# Mutating an antibody Fv against MazF

Target, the mRNA interferase MazF from Actinomycetes: MTGDYGYSRGEVFRIKAPRDQRGHEQDGTRYAVIVQANHLLSLSTVLVAPTSTSSRETDFRPEVEVRGKTTRVLVEQTRAVDPGRLGESVGWLTGPEMAAVDQALKDVLGLP

Starting Fv, with heavy (H:) and light (L:) chains each numbered sequentially: VH: QVQLQESGPGLVKPSETLSLTCTVSGFSVSRSSWHWVRQAPGKGLEWLGVIFGGGDTKYNTPFTSRLTISVDTSKNQFSLKLSSVTAADTAVYYCARDSRGAIAHWGQGTLVTVSS VL: EIVLTQSPDFQSVTPKEKVTITCRASQSVGTDLHWYQQKPDQSPKLLIKHATTLESGIPSRFSGSGSGTDFTLTINSLEAEDAATYYCQQNSNFPPTFGQGTKLEIK

The predicted pose of the binder on its target:
Amino acid sequence: MTGDYGYSRGEVFRIKAPRDQRGHEQDGTRYAVIVQANHLLSLSTVLVAPTSTSSRETDFRPEVEVRGKTTRVLVEQTRAVDPGRLGESVGWLTGPEMAAVDQALKDVLGLP
Amino acid sequence: QVQLQESGPGLVKPSETLSLTCTVSGFSVSRSSWHWVRQAPGKGLEWLGVIFGGGDTKYNTPFTSRLTISVDTSKNQFSLKLSSVTAADTAVYYCARDSRGAIAHWGQGTLVTVSS
Amino acid sequence: EIVLTQSPDFQSVTPKEKVTITCRASQSVGTDLHWYQQKPDQSPKLLIKHATTLESGIPSRFSGSGSGTDFTLTINSLEAEDAATYYCQQNSNFPPTFGQGTKLEIK
Repeated sequence: MTGDYGYSRGEVFRIKAPRDQRGHEQDGTRYAVIVQANHLLSLSTVLVAPTSTSSRETDFRPEVEVRGKTTRVLVEQTRAVDPGRLGESVGWLTGPEMAAVDQALKDVLGLP
Repeated sequence: QVQLQESGPGLVKPSETLSLTCTVSGFSVSRSSWHWVRQAPGKGLEWLGVIFGGGDTKYNTPFTSRLTISVDTSKNQFSLKLSSVTAADTAVYYCARDSRGAIAHWGQGTLVTVSS
Repeated sequence: EIVLTQSPDFQSVTPKEKVTITCRASQSVGTDLHWYQQKPDQSPKLLIKHATTLESGIPSRFSGSGSGTDFTLTINSLEAEDAATYYCQQNSNFPPTFGQGTKLEIK
């Protein structure tokens, strides 16, 4: 289980959209935040939380800035993806932004 | 294996621009983040900045007005320009790859001397 | 920015002894603390990532421990080739920062 993956927790990637049943690329979610702990990033999949500019505002969807645009991290949609779906790296979330994501993840998962 | 090699002039005059290039082999420059780090003679390591494979950058605060990091995907290279140099900018300059938050796969380093 | 303070600055050690180097962060960095070895006229080499994970190809006599603010690099049974300067580095908060270094010499 070895791979030379160049990503870290809090890093934002463009994520390749899977094709829908009609062979069209899905629209709407273009970036994802790595939320997996750094020491676990050698695993064969990686946990990511997608972002969306069109999502409904809620307490568990922290607002962050990605490429100069305000968006929301959909922590309740955190999922494992194949690292091959990670496209270009576009930045890191700030410390305060990641702290908000951390708290939102705890809230969504029912952790103290 | 990922290999990194710095290149550029070893001598730069004060007030001019220091320009270095890091050539990456064994991995696509667009799929990772890349650091510049320097070390003045006899001193510790100083982080300068990072470029993300998509072209976005972050710079250490003292360098925000003088530092430009860029990427050239067609040559699989990233570059550093540091303007208005002084003797305080004399150092060994390293390029390196970000690996899960750690700084791995360092180049060999290149000494740049700022002298009249 | 997070200041990393290493101890000691310098240590002269005998081969086969256990060596401990510490790194203290000015605020918590979780496990986002990494250790590097640098020999004279060479580039730094990553030894330990994420506080405790040994980098591939690094001898098992090296180990790391700690989390939060207090971290330790241990060399079990020092070898002559381990004479070098050791740095800790954090990436928990921007900007990434390095400790001032710990130089080990062989007696």

All structures and binding effects here are computed predictions, not experimental findings.

## L:S92W

Problem: Does L:S92W raise, lower or preserve predicted binding?

Solution: It raises it greatly. L:Ser92 has no steady contact, whereas tryptophan rests against target Gly95 and Pro96 and forms a backbone hydrogen bond with Gly95. Its broad ring probably suits this helix surface. The mutant becomes the running best, the base for further mutations until it is beaten.

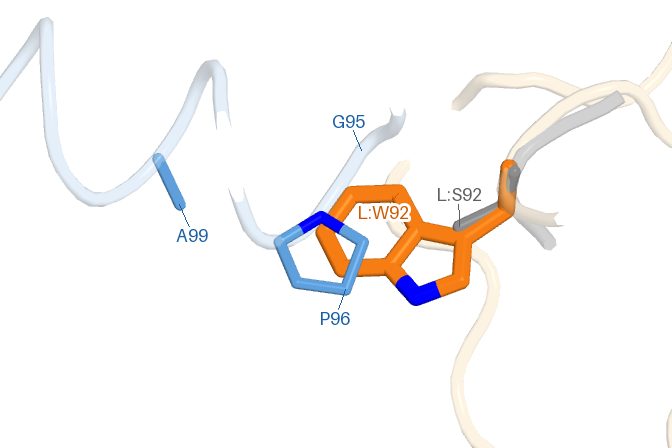
L:S92W (old side chain gray, new orange) beside target Gly95 and Pro96 (blue). In every panel, a dashed line is a polar contact in that particular model; the text follows the consensus of the predictions, so the two can differ.

## H:D98T

Problem: Is H:D98T predicted to bind better, worse or the same as the running best?

Solution: Better, and it is kept. H:Asp98 touches target Trp92 but lies near the negative Glu11. Threonine only grazes Ser8 and Trp92, so the gain probably comes from removing repulsion.

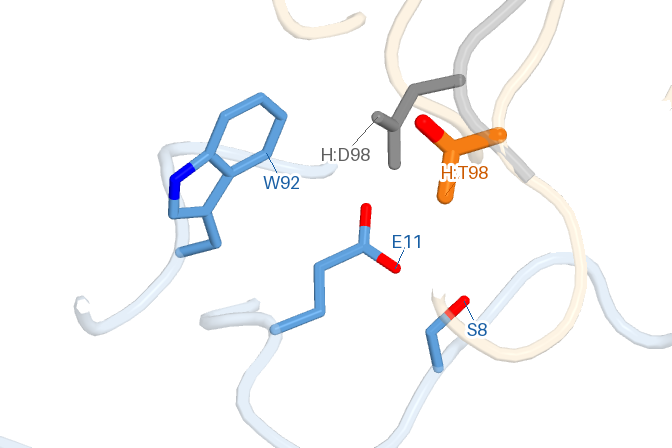
H:D98T with target Ser8, Glu11 and Trp92.

## H:R31D/H:S33H/H:F52Y

Problem: With these mutations, is modelled binding tightened or loosened?

Solution: Loosened greatly, by the look of it. In the running best, H:Arg31 hydrogen-bonds to the target backbone at Pro83 and Leu86, H:Ser33 touches Trp92, and H:Phe52 covers Ser89 through Trp92. The mutant cannot be placed reliably, leaving the cause unresolved.

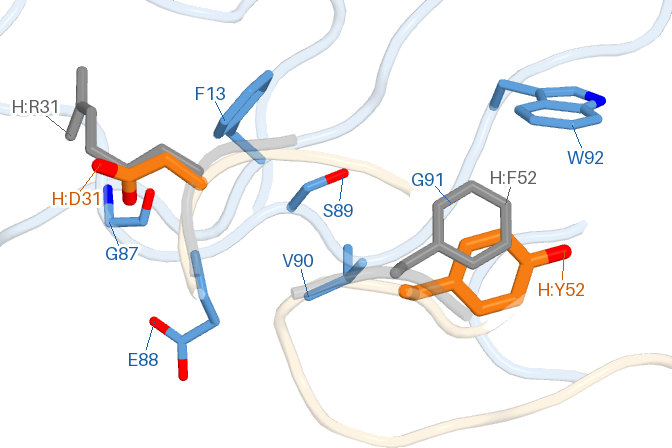
H:R31D/H:F52Y overlaid on the earlier pose, with target Phe13 and Gly87 through Trp92.

## H:R31T

Problem: Is H:R31T a help, a hindrance or neither for predicted binding?

Solution: A hindrance. Arginine's hydrogen bonds to target Pro83 and Leu86 give way to glancing contacts. Threonine is probably too short to reach that backbone.

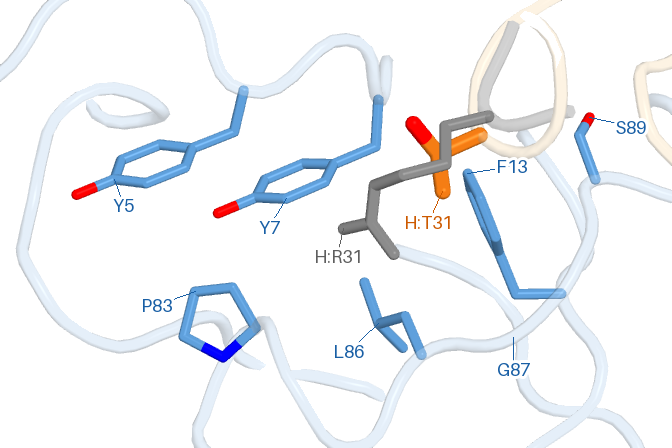
H:R31T with target Phe13, Pro83 and Leu86.

## H:F27P/H:S99T/L:D32N

Problem: Categorise this mutant's expected effect: affinity-enhancing, affinity-reducing or affinity-neutral.

Solution: Roughly neutral, so it is not kept. H:Pro27 touches target Asp4 instead of Tyr5 and Gly6, H:Thr99 meets Gly6, and L:Asn32 skims Gly95 as aspartate does. Small gains and losses may cancel.

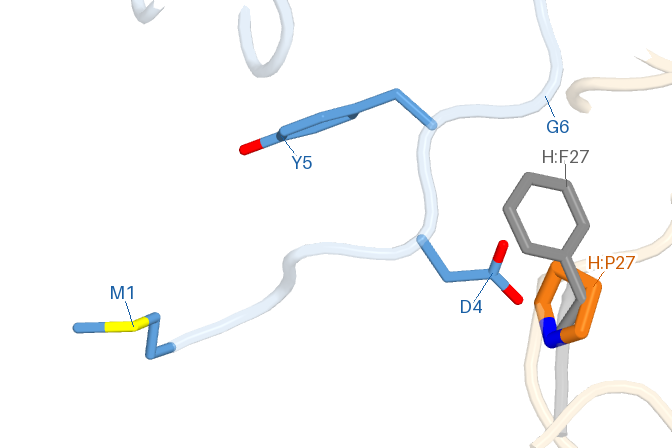
H:F27P with target Asp4, Tyr5 and Gly6.

## H:G53H

Problem: Does H:G53H raise, lower or preserve predicted binding?

Solution: It lowers it sharply. H:Gly53, in CDR-H2, pairs its backbone with target Ser89. Histidine contacts Tyr5, Glu88 and Ser89, but the pose shifts and H:Ser30 loses its own backbone bond to Ser89. There seems to be little room for a ring.

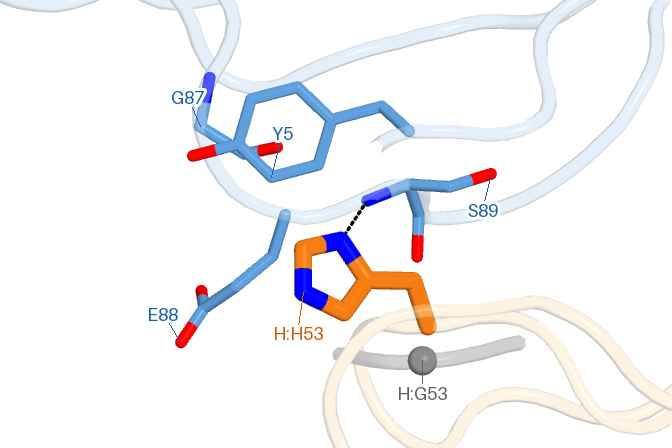
H:G53H with target Tyr5, Glu88 and Ser89.

## H:R31L/H:S33T/H:F52E

Problem: Is this mutant's computed binding better, worse or the same?

Solution: Far worse. No dependable pose emerges to explain it. Losing the H:Arg31 hydrogen bonds or putting a charge against target Val90 could each hurt, but neither is isolated here.

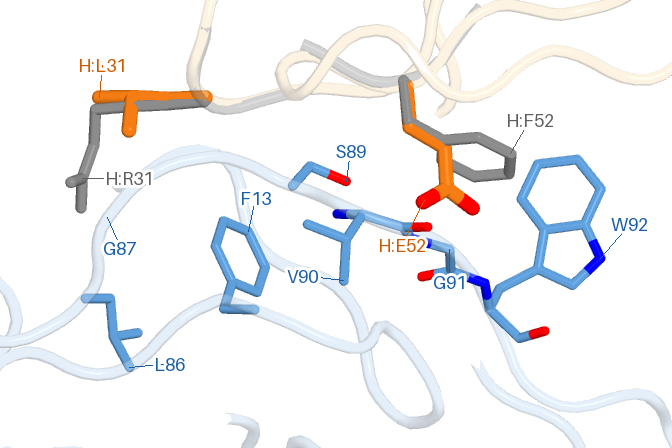
H:R31L/H:F52E overlaid on the earlier pose, with target Leu86, Val90 and Trp92.

## L:W92S

Problem: With L:W92S, is modelled binding tightened or loosened?

Solution: Loosened, it seems. Serine retains the backbone bond to target Gly95 but gives up the packing against Gly95 and Pro96, suggesting that the ring itself supplies the benefit.

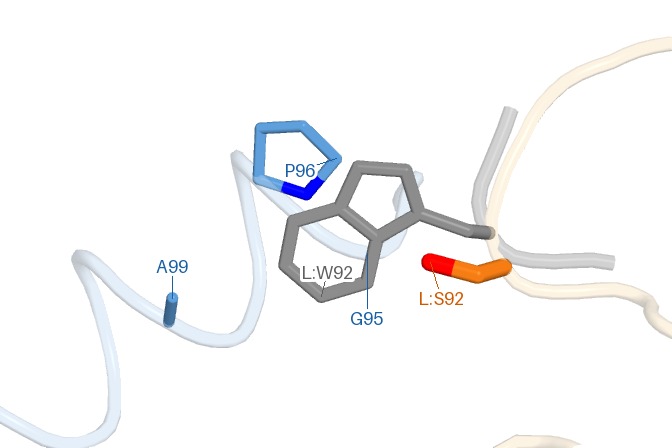
L:W92S with target Gly95 and Pro96.

## H:G54R/H:R100T/L:F94W

Problem: What is your verdict for predicted binding: a help, a hindrance or neither?

Solution: A help, and all three mutations join the running best. H:Arg54 trades glycine's backbone bond to target Ser89 for a salt bridge with Glu88 and packing against Arg67 and Val90, despite the positive Arg14 and Arg67 nearby. H:Thr100 keeps a backbone bond to Ser8 but sheds contacts with Gly3, Asn38 and Leu41. L:Trp94 brushes target Trp92 and Thr94, where phenylalanine has no steady partner. No single mutation can take the credit.

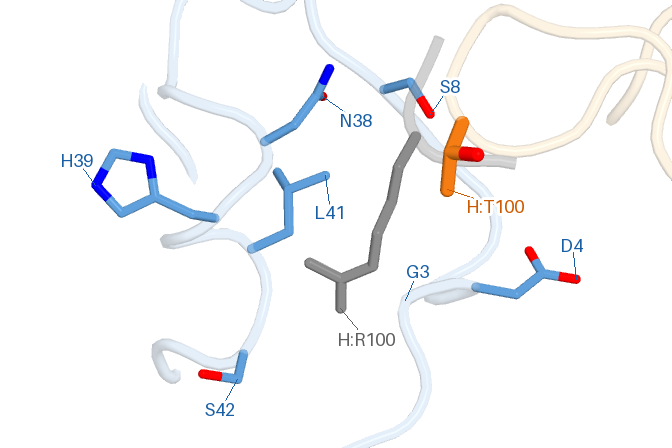
H:R100T with target Gly3, Ser8, Asn38 and Leu41.

## H:R97Y

Problem: Categorise H:R97Y: does it enhance, reduce or preserve predicted affinity?

Solution: It reduces it. Tyrosine still touches target Asp4 but cannot form arginine's salt bridge, so charge pairing probably matters at this CDR-H3 position.

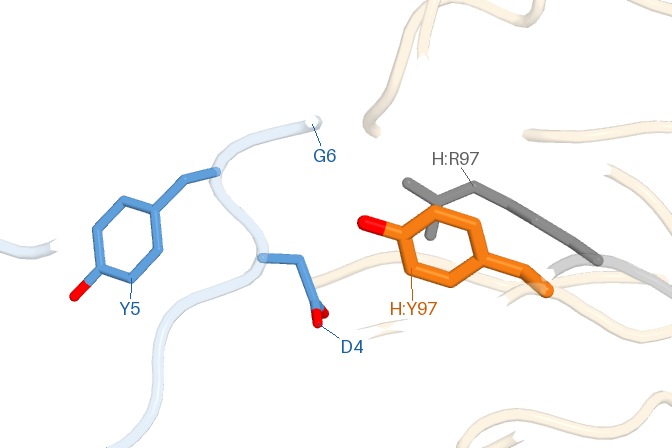
H:R97Y with target Asp4, Tyr5 and Gly6.

## H:R54E/H:R97E/H:S99R

Problem: Indicate whether this mutant raises, lowers or preserves computed binding.

Solution: It lowers it greatly. H:Glu54 gains salt bridges with target Arg14 and Arg67 but faces the negative Glu88. H:Glu97 loses the Asp4 salt bridge, and H:Arg99 swaps serine's hydrogen bond to Asp4 for contact with Gly6. Releasing Asp4 plausibly contributes.

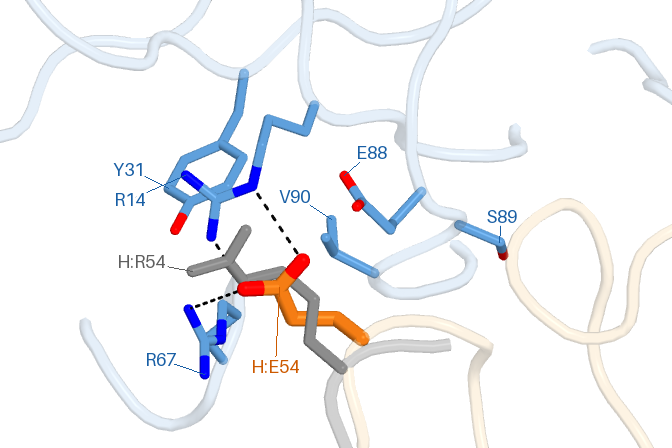
H:R54E with target Arg14, Arg67 and Glu88.

## H:F27M

Problem: Is H:F27M expected to bind better, worse or the same?

Solution: About the same, and it is not kept. Methionine loses phenylalanine's contact with target Gly6, which apparently contributes little.

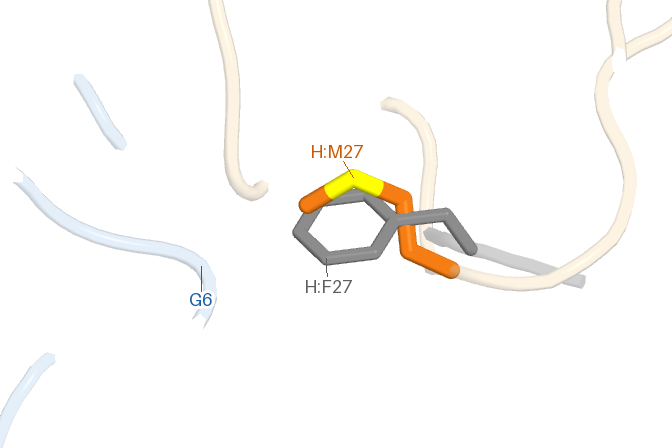
H:F27M with target Gly6.

## H:R31S/H:S33H/H:R54N

Problem: With these mutations, is predicted binding tightened or loosened?

Solution: Loosened greatly, by the look of it. H:Arg31, H:Ser33 and H:Arg54 make polar contacts with target Leu86, Trp92 and Glu88, respectively. With all three replaced, the pose is too uncertain to show which matters most.

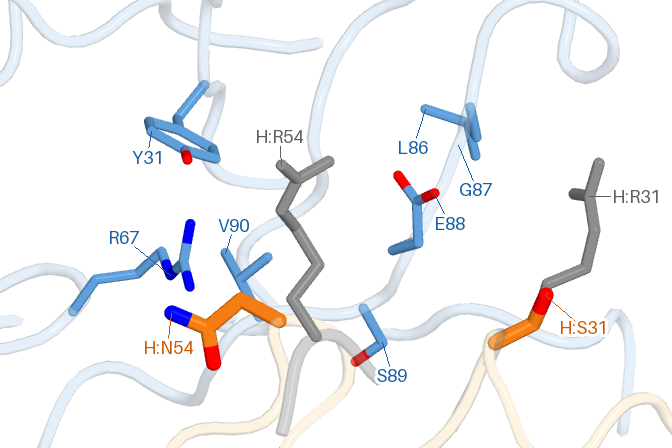
H:R31S/H:R54N overlaid on the earlier pose, with target Arg67, Leu86 and Glu88.

## H:G101A

Problem: Is H:G101A a help, a hindrance or neither for modelled binding?

Solution: Neither, really, so glycine stays. Alanine rests on target Trp92, which glycine only grazes, but one methyl group seems to add little.

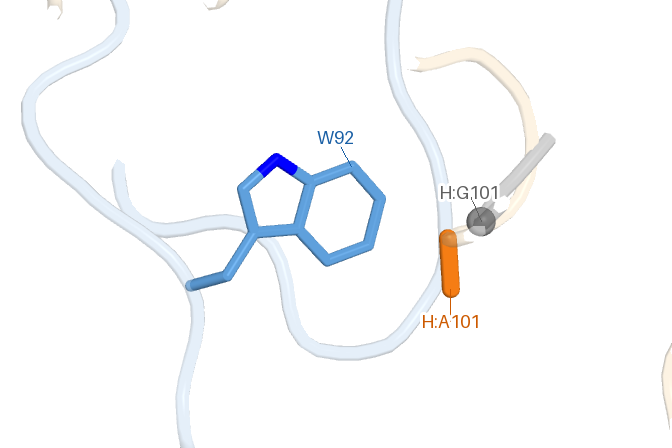
H:G101A with target Trp92.

## H:R31V

Problem: Categorise the prediction for H:R31V: affinity-enhancing, affinity-reducing or affinity-neutral.

Solution: Strongly affinity-reducing. Valine removes a positive charge near target Lys16 but forfeits the hydrogen bond to the Leu86 backbone. Like threonine, it makes only faint contacts, again suggesting that arginine's reach matters.

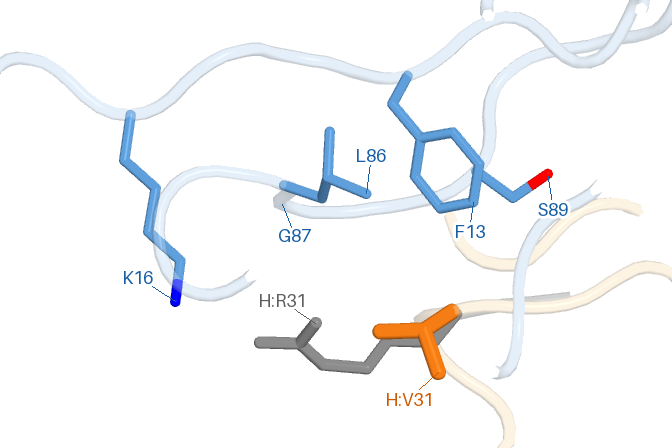
H:R31V with target Phe13, Lys16 and Leu86.

## H:F52N

Problem: Does H:F52N raise, lower or preserve predicted binding?

Solution: It lowers it sharply. Phenylalanine lies over target Val90 and Gly91. Asparagine instead touches Trp92 and hydrogen-bonds to Ser89, while H:Ser30 and H:Gly53 lose their backbone bonds to Ser89. The ring probably both covers the strand and steadies the neighbouring loops.

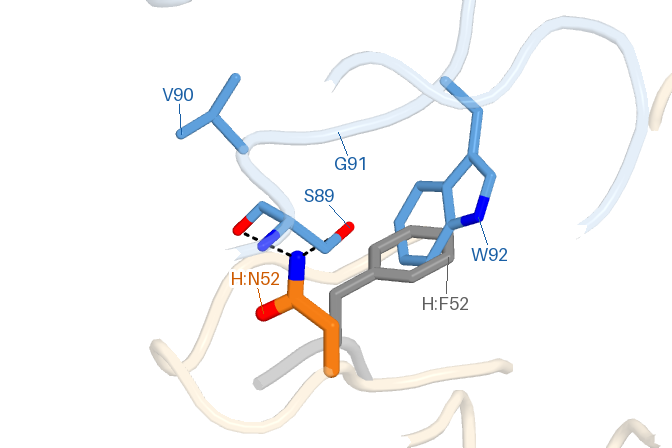
H:F52N with target Ser89 through Trp92.

## H:S32N

Problem: Is computed binding better, worse or the same with H:S32N?

Solution: Worse. Serine makes only light contact, whereas H:Asn32 hydrogen-bonds to target Gly6, Glu11 and Ser89. H:Thr100 loses its bond to Ser8, but overall the contacts do not explain the decline.

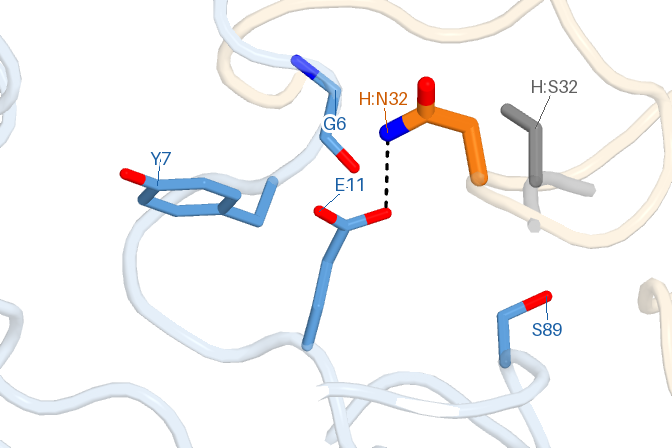
H:S32N with target Gly6, Glu11 and Ser89.

## H:F52Y/H:R54D/H:T100R

Problem: With these mutations, is modelled binding tightened or loosened?

Solution: Loosened greatly, it appears. H:Tyr52 still covers target Val90 and Gly91, and H:Arg100 regains Gly3 and Asn38. H:Asp54 forms a salt bridge with Arg67 instead of Glu88, while H:Asp56 loses its own bridge to Arg67. The two acids may compete, though no mutation is tested alone.

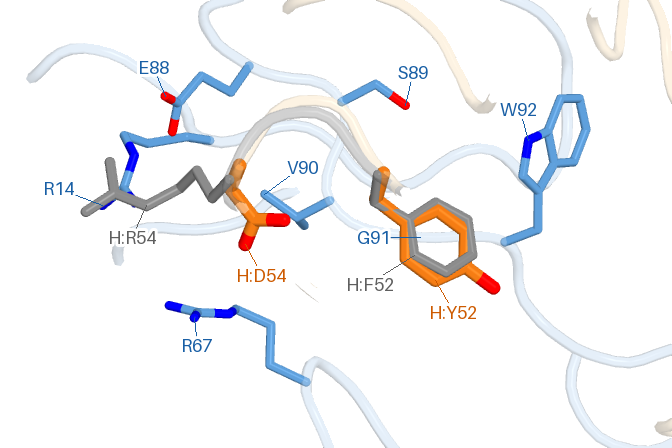
H:F52Y/H:R54D with target Arg67, Glu88 and Val90.

## What MazF wants from a binder

The overall best carries H:G54R/H:D98T/H:R100T/L:S92W/L:F94W and is predicted to bind far better than the start.

Its sequence: VH: QVQLQESGPGLVKPSETLSLTCTVSGFSVSRSSWHWVRQAPGKGLEWLGVIFGRGDTKYNTPFTSRLTISVDTSKNQFSLKLSSVTAADTAVYYCARTSTGAIAHWGQGTLVTVSS VL: EIVLTQSPDFQSVTPKEKVTITCRASQSVGTDLHWYQQKPDQSPKLLIKHATTLESGIPSRFSGSGSGTDFTLTINSLEAEDAATYYCQQNWNWPPTFGQGTKLEIK

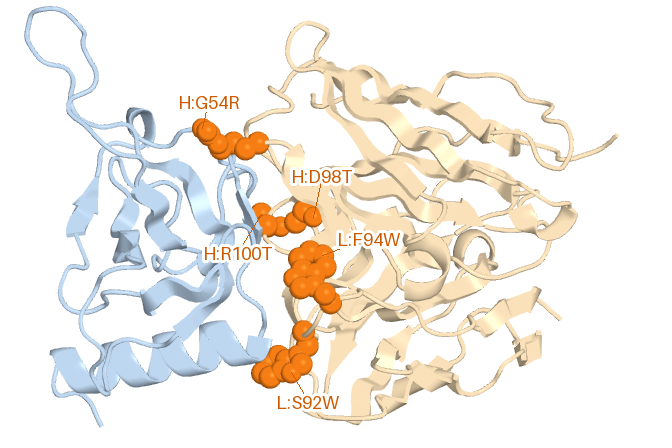
The final complex, with MazF pale blue, the Fv pale orange and the mutated side chains as orange spheres.

The predictions favor a binder that follows the target from Leu86 to Pro96. It needs a long hydrogen-bond donor, H:Arg31, for the Leu86 backbone, and aromatic rings at H:Phe52 over Val90 and Gly91 and at L:Trp92 over Gly95 and Pro96. H:Ser30 and the compact H:Gly53 pair their backbones with Ser89.

Among charges, the predictions favor H:Arg97 opposite target Asp4 and a neutral H:Thr98 near Glu11. H:Arg54 pairs with Glu88 and H:Asp56 with Arg67, although the former is tested only in combinations and the latter never varied. H:Phe27 and H:Gly101 tolerate the substitutions tried.

The models argue against short side chains at H:31, asparagine at H:32 or H:52, bulk at H:53, loss of the positive charge at H:97 and an acid at H:98. Extra contacts alone do not ensure better predicted binding.